# Reading a nanobody interface with a TlpA family protein

The target was a TlpA disulfide reductase family protein from Achromobacter, possibly a single domain of it: NPPPPPLVLPDLSGREQKLAAWRGNVVIVSFWATWCDPCRDEIPLMSAMAKRHREEGLRLVAVNVGEALGKITTFLAKWPVAGTVLHDRNSTVSKKWDAVGLPANYLVDRGGSIRHWHLGALDWKAANVTSVVTRMLRA

The starting binder was a nanobody (VHH): EVQLVESGGGLVQAGGSLRLSCVASGIIVDLNPMAWYRQPPGNERDWVATIFDDILNYADSVKGRFTVSRDNAKNTLYLQMNSLEPEDTATYYCWDPVNKIWGQGTLVTVSS

Predicted complex (target, then binder):
């Protein structure tokens, strides 16, 4: 259970956000871009899951990799994220997290440790994915 | 199985109003991001509006004239269309991106 690499990035308003601020919650950290087709498919699914489990302490942190702010905001108008969107303008954080392909998804437990990760597309409706999330929420 | 059934389309004069409904089964509309699209004759489907939680977003062409809402007791999504223009003529669809399901559509014709 190594600690995750630092995640300190501005949100879309330019306000600095730190992963440590989500301690006490189970956090989905998802690296994405508007040009990434599987990422675009996953955002509504992750948002629906985050809303479903919000009172149980599930949070979504969606890290946009390397795109201009205008592209991000135009995309999010159609498909809002049920969580916080962070801007990794120069891809520095994504590289430290070894998010070398998109989508890259990480489940961080309430204590701040990465428990699960997956590079590439996930079916967030699949029982094996939902059971991992619910087990982490109960822990 | 997930089904989306639109209704409420018809012929309306320019400047008029119309309310479309999308009745859902197999999902709970409150839990998913949901959207309205429209397909003008001979054209591709265009995004119209999205509703998720308290977030309501609209295409620039309809902003201020259309309102999306939902009635959770009826598991129904609505599109209130005011100040209709001939350019709003289209088949209107609701869209569930979680399940990738379109409704069958309802035709709105706005006469000048």
């Amino acid at each position: 259970n190594p600690p995750p690499p630092p995640l300190v990035l501005p949100d879309l308003s330019g306000r600095e956000q730190k992963l440590a601020a989500w301690r006490g919650n189970v956090v989905i950290v998802s690296f994405w871009a508007t040009w990434c087709d599987p990422c675009r498919d996953e955002i509504p699914l992750m948002s629906a899951m985050a809303k479903r489990h919000r009172e149980e302490g599930l949070r979504l942190v969606a890290v946009n990799v390397g795109e201009a702010l205008g592209k991000i905001t135009t995309f999010l108008a159609k498909w809002p994220v049920a969580g916080t969107v962070l801007h990794d303008r120069n891809s520095t954080v994504s590289k430290k997290w070894d998010a070398v392909g998109l989508p890259a998804n990480y489940l961080v437990d309430r204590g701040g440790s990465i428990r699960h990760w997956h590079l590439g597309a996930l079916d967030w409706k699949a029982a094996n994915v939902t059971s991992v999330v619910t087990r982490m929420l109960r822990a | 199985e997930v089904q989306l059934v639109e209704s409420g389309g018809g012929l309306v004069q320019a400047g008029g109003s119309l309310r479309l409904s999308c009745v859902a089964s197999g999902i709970i509309v409150d839990l998913n991001p949901m959207a309205w699209y429209r397909q003008p004759p001979g054209n591709e489907r265009d995004w119209v509006a999205t509703i998720f939680d308290d977030i309501l977003n609209y295409a620039d062409s309809v902003k201020g004239r259309f309102t999306v809402s939902r009635d959770n007791a009826k598991n129904t999504l609505y599109l209130q269309m005011n100040s209709l223009e001939p350019e709003d003529t289209a088949t209107y669809y609701c869209w569930d991106p979680v399940n990738k399901i379109w409704g069958q559509g309802t035709l709105v014709t706005v006469s000048s």

The site on the target had a helical face, bearing Asp41, Pro44, Leu45, Ser47, Ala48, Lys51 and Arg52, and a neighboring stretch from Ala77 to Ala82, where another helix gave way to a loop. Target Lys125 lay in a separate loop. Of the nanobody's binding loops, CDR1 faced the helix, CDR2 spanned the region from target Lys51 to Pro80, and CDR3 reached target Asp41, Pro44, Leu45 and Lys125. Residues are numbered sequentially along each chain, without an antibody numbering scheme.

Every structure here was modeled, and every verdict on binding was a prediction drawn from the modeled interface, not a measurement. Each mutant was made from the template, meaning the best design up to that point.

## CDR1 and CDR2 beside the helix and loop

The first mutant changed leucine 31 to isoleucine in CDR1, where the leucine only grazed target Ala48, Lys51 and Arg52. The mutation was expected to make little difference, and the template stayed as it was. Ile31 rested more fully against Ala48 and Arg52, but rearranging a hydrocarbon side chain of the same size apparently gained little.

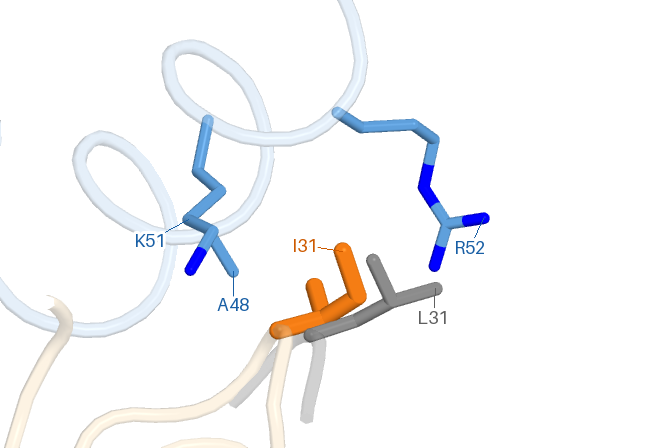
Leucine 31 to isoleucine, with the old side chain in gray, the new one in orange, and target Ala48, Lys51 and Arg52 in blue. The close-ups each come from a single predicted structure, whose polar contacts are dashed; the text counts only contacts that most of the models share.

In CDR2, isoleucine 55 to asparagine replaced a side chain that lay against target Pro80. This was expected neither to help nor to hurt, and it was not kept. The polar Asn55 hardly reached Pro80, which suggested that the original contact contributed little.

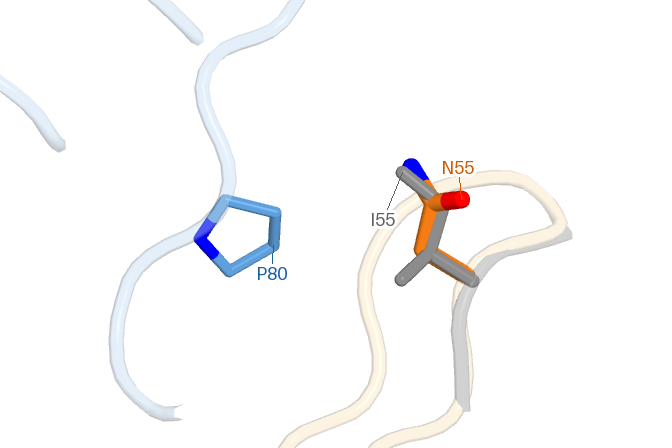
Isoleucine 55 to asparagine, beside target Pro80.

Isoleucine 55 to valine shortened the same neighbor of target Pro80 by one carbon. Predicted binding was essentially unchanged, so Ile55 remained. Valine preserved the contact that asparagine had nearly lost, yet the two fared alike, as would be expected at a tolerant position.

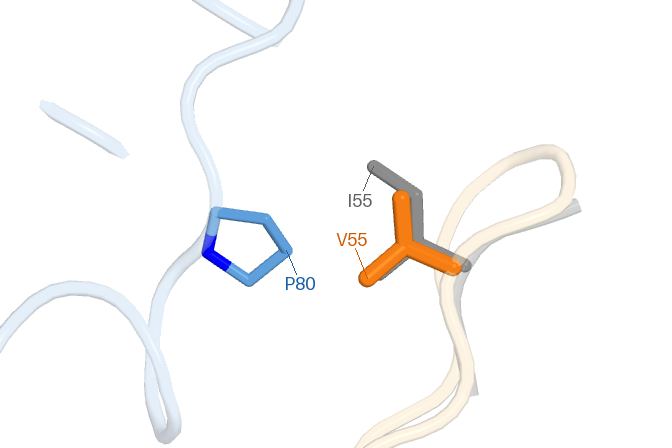
Isoleucine 55 to valine, beside target Pro80.

## CDR1 and CDR3

The next mutant combined proline 33 to valine in CDR1 with asparagine 99 to aspartate in CDR3. Pro33 had sat against target Pro44, and Asn99 had made a hydrogen bond to target Lys125. The pair was expected to hurt badly and was dropped. The mutant could not be placed reliably on the target, leaving no new contacts to interpret. Losing proline's rigid ring may have loosened CDR1, but the effects of the two mutations could not be separated.

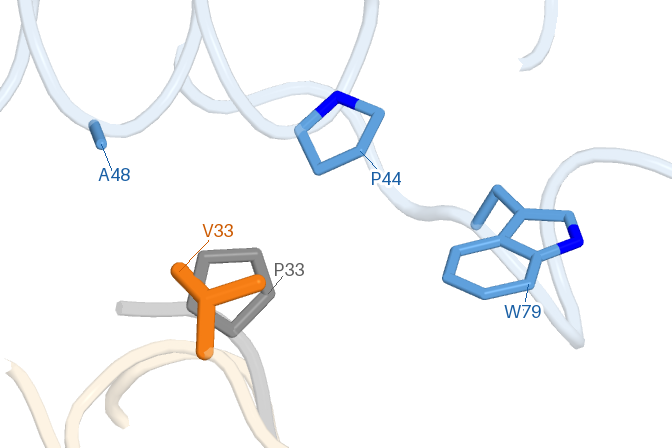
Proline 33 to valine, with target Pro44, Ala48 and Trp79.

Tryptophan 95 to methionine altered a CDR3 residue that had no consistent contact with the target. It was expected to hurt, and Trp95 was retained. Met95 had no consistent contact either, so the interface did not explain the result. The large aromatic ring may have supported the shape of the nanobody's own loop.

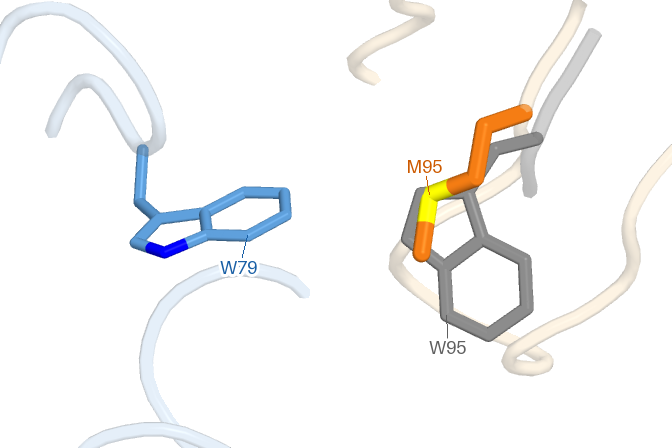
Tryptophan 95 to methionine, with target Trp79.

## CDR2 between target Lys51 and Ala82

Phenylalanine 52 to leucine replaced a CDR2 ring that touched target Ser47 and Lys51 on the helix and Pro80 and Ala82 on the loop. This mutation was expected to help, and the mutant became the template. Leu52 settled against target Pro80, Val81 and Ala82, giving up the helix contacts. A smaller, branched hydrocarbon probably fitted this nonpolar stretch better than a broad, flat ring.

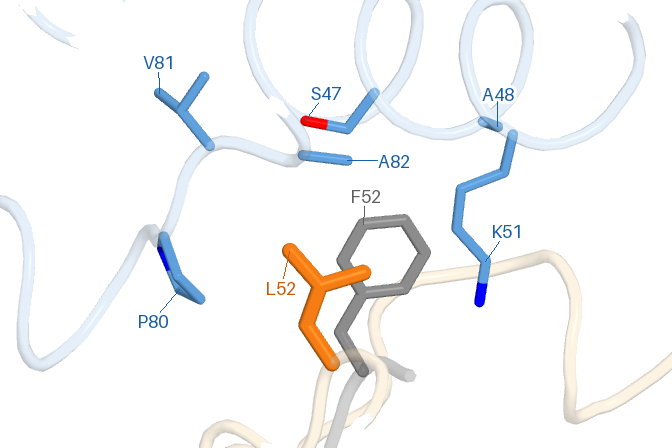
Phenylalanine 52 to leucine, among target Ser47, Ala48, Lys51, Pro80, Val81 and Ala82.

Next door, aspartate 53 to leucine changed a residue that leaned on target Lys51 and formed a salt bridge with it, a close pairing of opposite charges. The change was expected to hurt severely, so Asp53 stayed. No trustworthy bound arrangement emerged. Leucine resembles aspartate in outline but has no charge, and the loss of a partner for Lys51 was the likely cause.

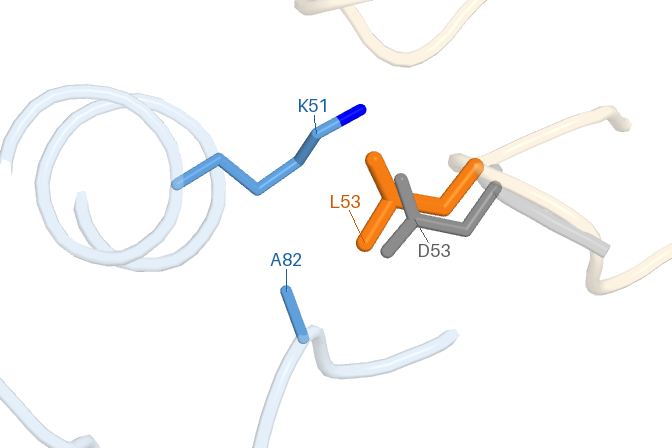
Aspartate 53 to leucine, laid onto the template's pose, with target Lys51 and Ala82.

## The helical face and target Lys125

Leucine 31 to isoleucine was then paired with asparagine 99 to glutamate. In this template, Leu31 skimmed target Ala48, Lys51 and Arg52, while Asn99 made only glancing contact with target Lys125. Together the mutations were expected to help, and both were carried forward. Ile31 packed against Ala48 and Arg52, and Glu99 formed a salt bridge with Lys125. Because Ile31 alone had been neutral, the new charge pair was the likelier source of the gain, although that earlier comparison used a template that still had Phe52.

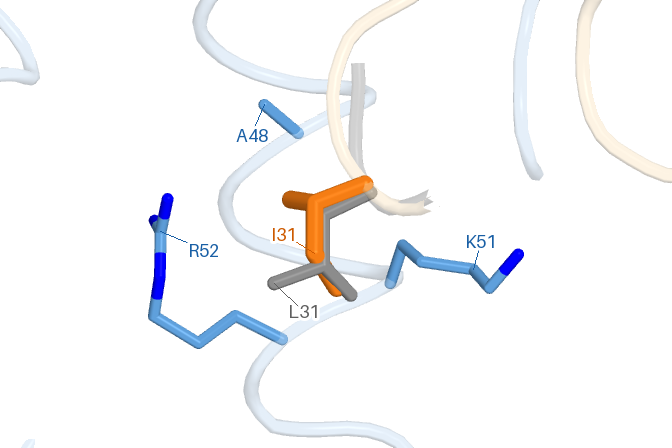
Leucine 31 to isoleucine, facing target Ala48, Lys51 and Arg52.

Valine 98 to isoleucine enlarged a CDR3 residue that rested on target Pro44 and Leu45 and hydrogen-bonded through its backbone to target Lys125. The extra carbon was expected to hurt, and the template kept Val98. Ile98 still touched Pro44 and Leu45, and binder Leu52 gained contact with target Ser47, but the backbone hydrogen bond disappeared. The added bulk may have nudged CDR3 out of position.

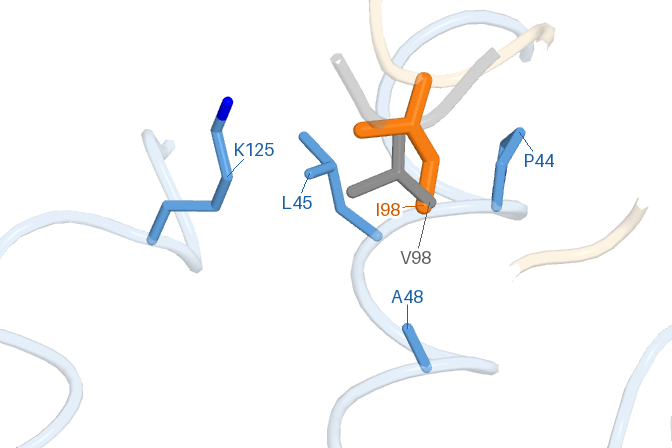
Valine 98 to isoleucine, with target Pro44, Leu45, Ala48 and Lys125.

## Around target Ala77 and Arg52

In CDR2, asparagine 57 to leucine replaced an amide that touched target Ala77 and hydrogen-bonded to its backbone. This was expected to hurt and was not adopted. Leu57 spread across target Ala77, Lys78 and Pro80, but the hydrogen bond was gone, and the binder's framework residue Trp47 lost its contact with Ala77. Broader nonpolar contact apparently did not repay those losses.

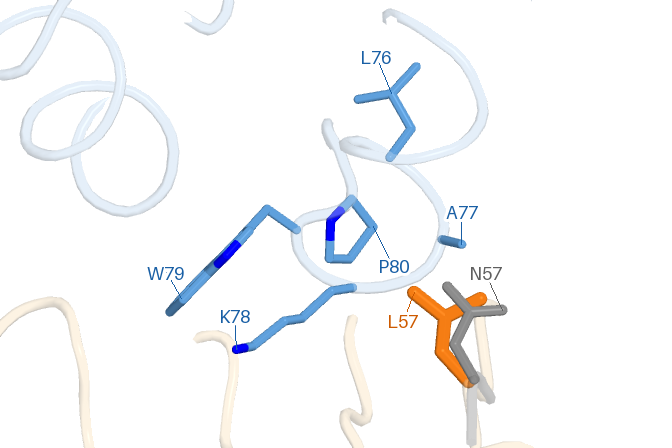
Asparagine 57 to leucine, along target Leu76 through Pro80.

Isoleucine 31 to lysine introduced a positive charge where the template packed against target Ala48 and Arg52. It was expected to hurt greatly, and Ile31 stayed. Lys31 lost that packing and brought its charge close to the positive Arg52. Repulsion was a plausible explanation, consistent with uncharged leucine and isoleucine having been interchangeable here.

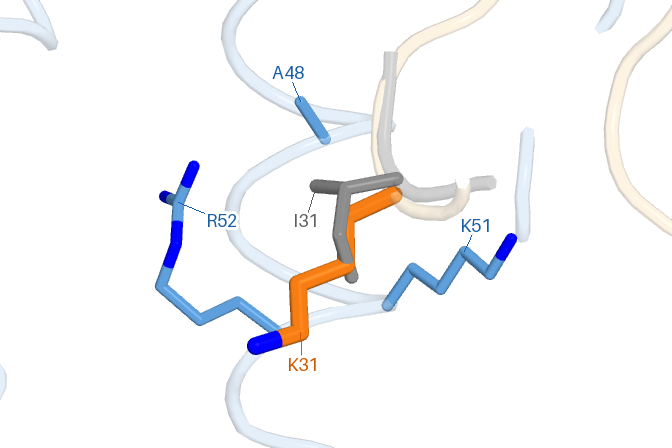
Isoleucine 31 to lysine, facing target Ala48, Lys51 and Arg52.

## The target stretch from Lys78 to Ala82

Leucine 52 to asparagine put a polar group of similar size where leucine lay against target Pro80, Val81 and Ala82. The mutation was expected to hurt substantially and was discarded. Asn52 still touched Pro80 and made a hydrogen bond to its backbone, but it lost Val81 and Ala82. A polar group must shed water to enter an interface, so the new bond probably returned too little to replace the nonpolar packing.

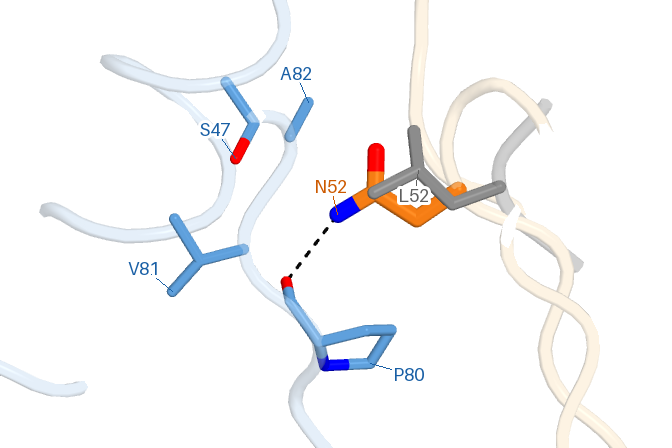
Leucine 52 to asparagine, with target Ser47, Pro80, Val81 and Ala82.

In CDR3, proline 97 to glutamine changed a residue that sat against target Pro44 and Trp79. This one was expected to help greatly, and it gave the new template. Gln97 kept those contacts and added a hydrogen bond to the backbone of target Lys78. The likely difference from binder Asn52 was that this amide gained a bond without sacrificing packing. Releasing proline's constraint on the backbone may also have contributed.

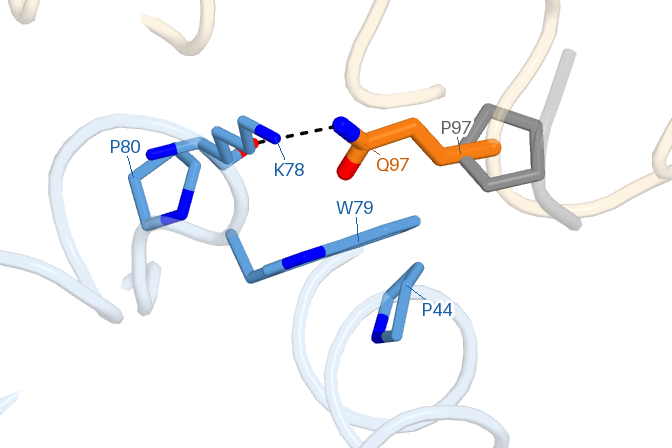
Proline 97 to glutamine, with target Pro44, Lys78, Trp79 and Pro80.

## Along the target helix from Ser47 to Arg54

Asparagine 32 to leucine altered a CDR1 residue that only brushed target Ala48 and Arg52. It was expected to hurt sharply, so Asn32 was kept. Leu32 made only faint contact with Ala48, and neighboring binder Ile31 lost its packing against Arg52. Asn32 may therefore have mattered by holding CDR1 in shape, despite touching so little itself.

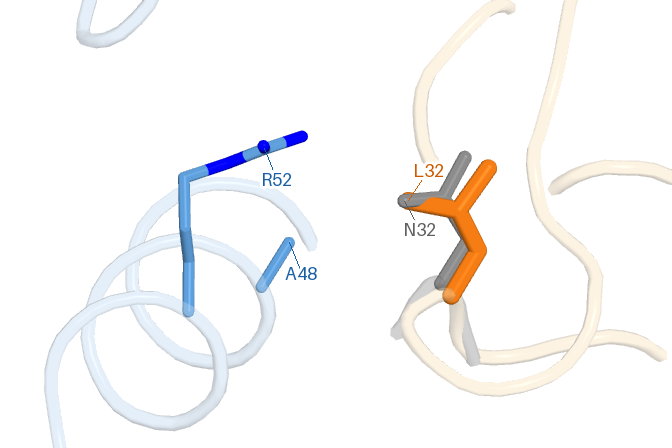
Asparagine 32 to leucine, near target Ala48 and Arg52.

Another mutant joined leucine 52 to tryptophan with glutamate 99 to aspartate. Leu52 had lain along target Pro80, Val81 and Ala82, and Glu99 had formed a salt bridge with target Lys125. The combination was expected to hurt heavily, and neither mutation was kept. Trp52 touched target Ser47, Lys51 and Ala82 but left Pro80 and Val81. Asp99 preserved the salt bridge, while binder Lys100 lost its packing against target Asp41. The large ring may have fitted poorly, or the shorter acid may have pulled on CDR3, but neither mutation was tested alone.

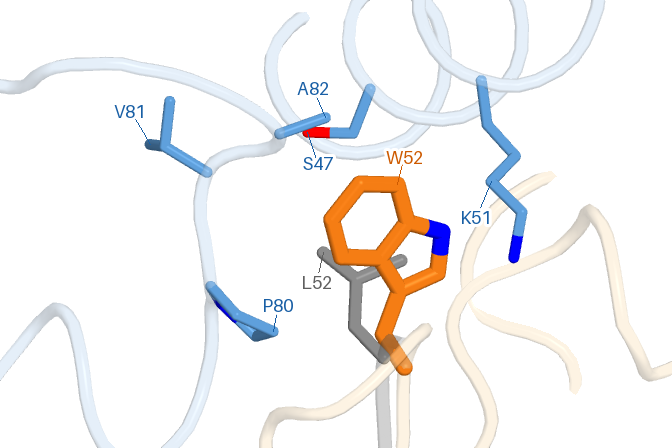
Leucine 52 to tryptophan, among target Ser47, Lys51, Pro80, Val81 and Ala82.

Isoleucine 31 to leucine came together with aspartate 53 to alanine. In this template, Ile31 packed against target Ala48, Lys51 and Arg52, while Asp53 touched Lys51 and formed salt bridges with it and with target Arg54. The pair was expected to hurt, leaving the template unchanged. Leu31 kept Lys51 and Arg52 but lost Ala48, and Ala53 touched Lys51 without any charge pairing. The missing acid was the likelier cause, since leucine and isoleucine at position 31 had fared alike, though in an earlier template. The harm was milder than with Leu53, perhaps because alanine was easier to accommodate or because the rest of the interface had changed.

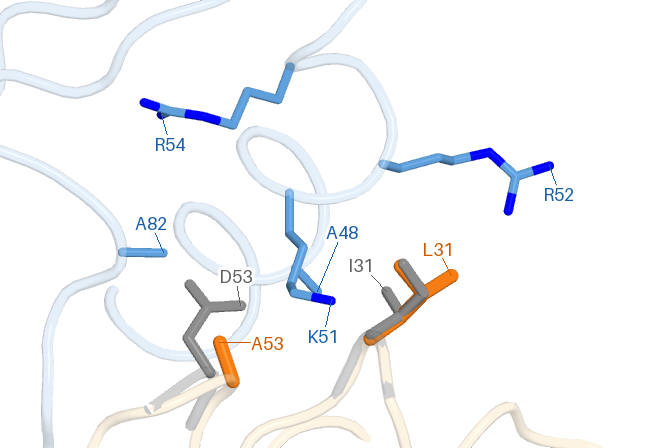
Isoleucine 31 to leucine and aspartate 53 to alanine, with target Ala48, Lys51, Arg52, Arg54 and Ala82.

## The whole interface

The best design overall was the template that arose from proline 97 to glutamine: EVQLVESGGGLVQAGGSLRLSCVASGIIVDINPMAWYRQPPGNERDWVATILDDILNYADSVKGRFTVSRDNAKNTLYLQMNSLEPEDTATYYCWDQVEKIWGQGTLVTVSS

It differed from the start by Ile31, Leu52, Gln97 and Glu99. Together these mutations were expected to help greatly, and the interface was modeled with confidence.

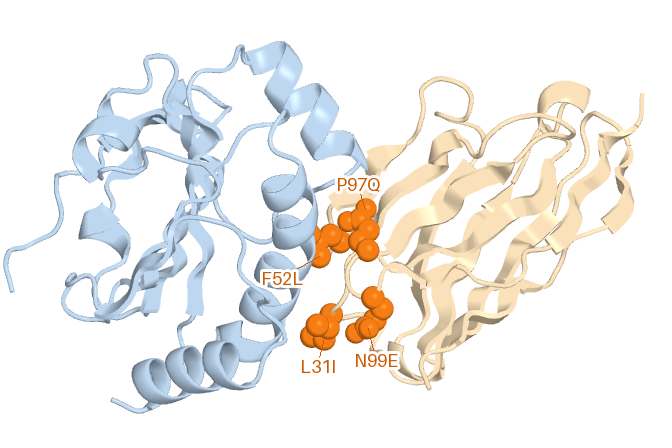
The final complex, with the target in pale blue, the binder in pale orange, and the side chains that differ from the start as orange spheres.

For this target, the predictions favored a binder with closely fitted nonpolar side chains and well-placed charges. On the binder, that meant a medium-sized aliphatic residue, Leu52, against target Pro80 to Ala82, and the compact Val98 against target Pro44 and Leu45. They favored amides at binder positions 97 and 57, bonding to the backbone of target Lys78 and Ala77, respectively. They also favored acids opposite the target's positive charges, with Asp53 facing Lys51 and Arg54 and, probably, Glu99 facing Lys125. Binder position 31 accepted leucine or isoleucine, and position 55 tolerated both replacements tried.

The predictions disfavored a positive charge at binder position 31, loss of the acid at 53, a polar or aromatic side chain in place of Leu52, extra bulk at 98, and leucine in place of Asn57. They also favored keeping binder Asn32 and Trp95, whose replacement was expected to hurt even though they made little or no steady contact with the target.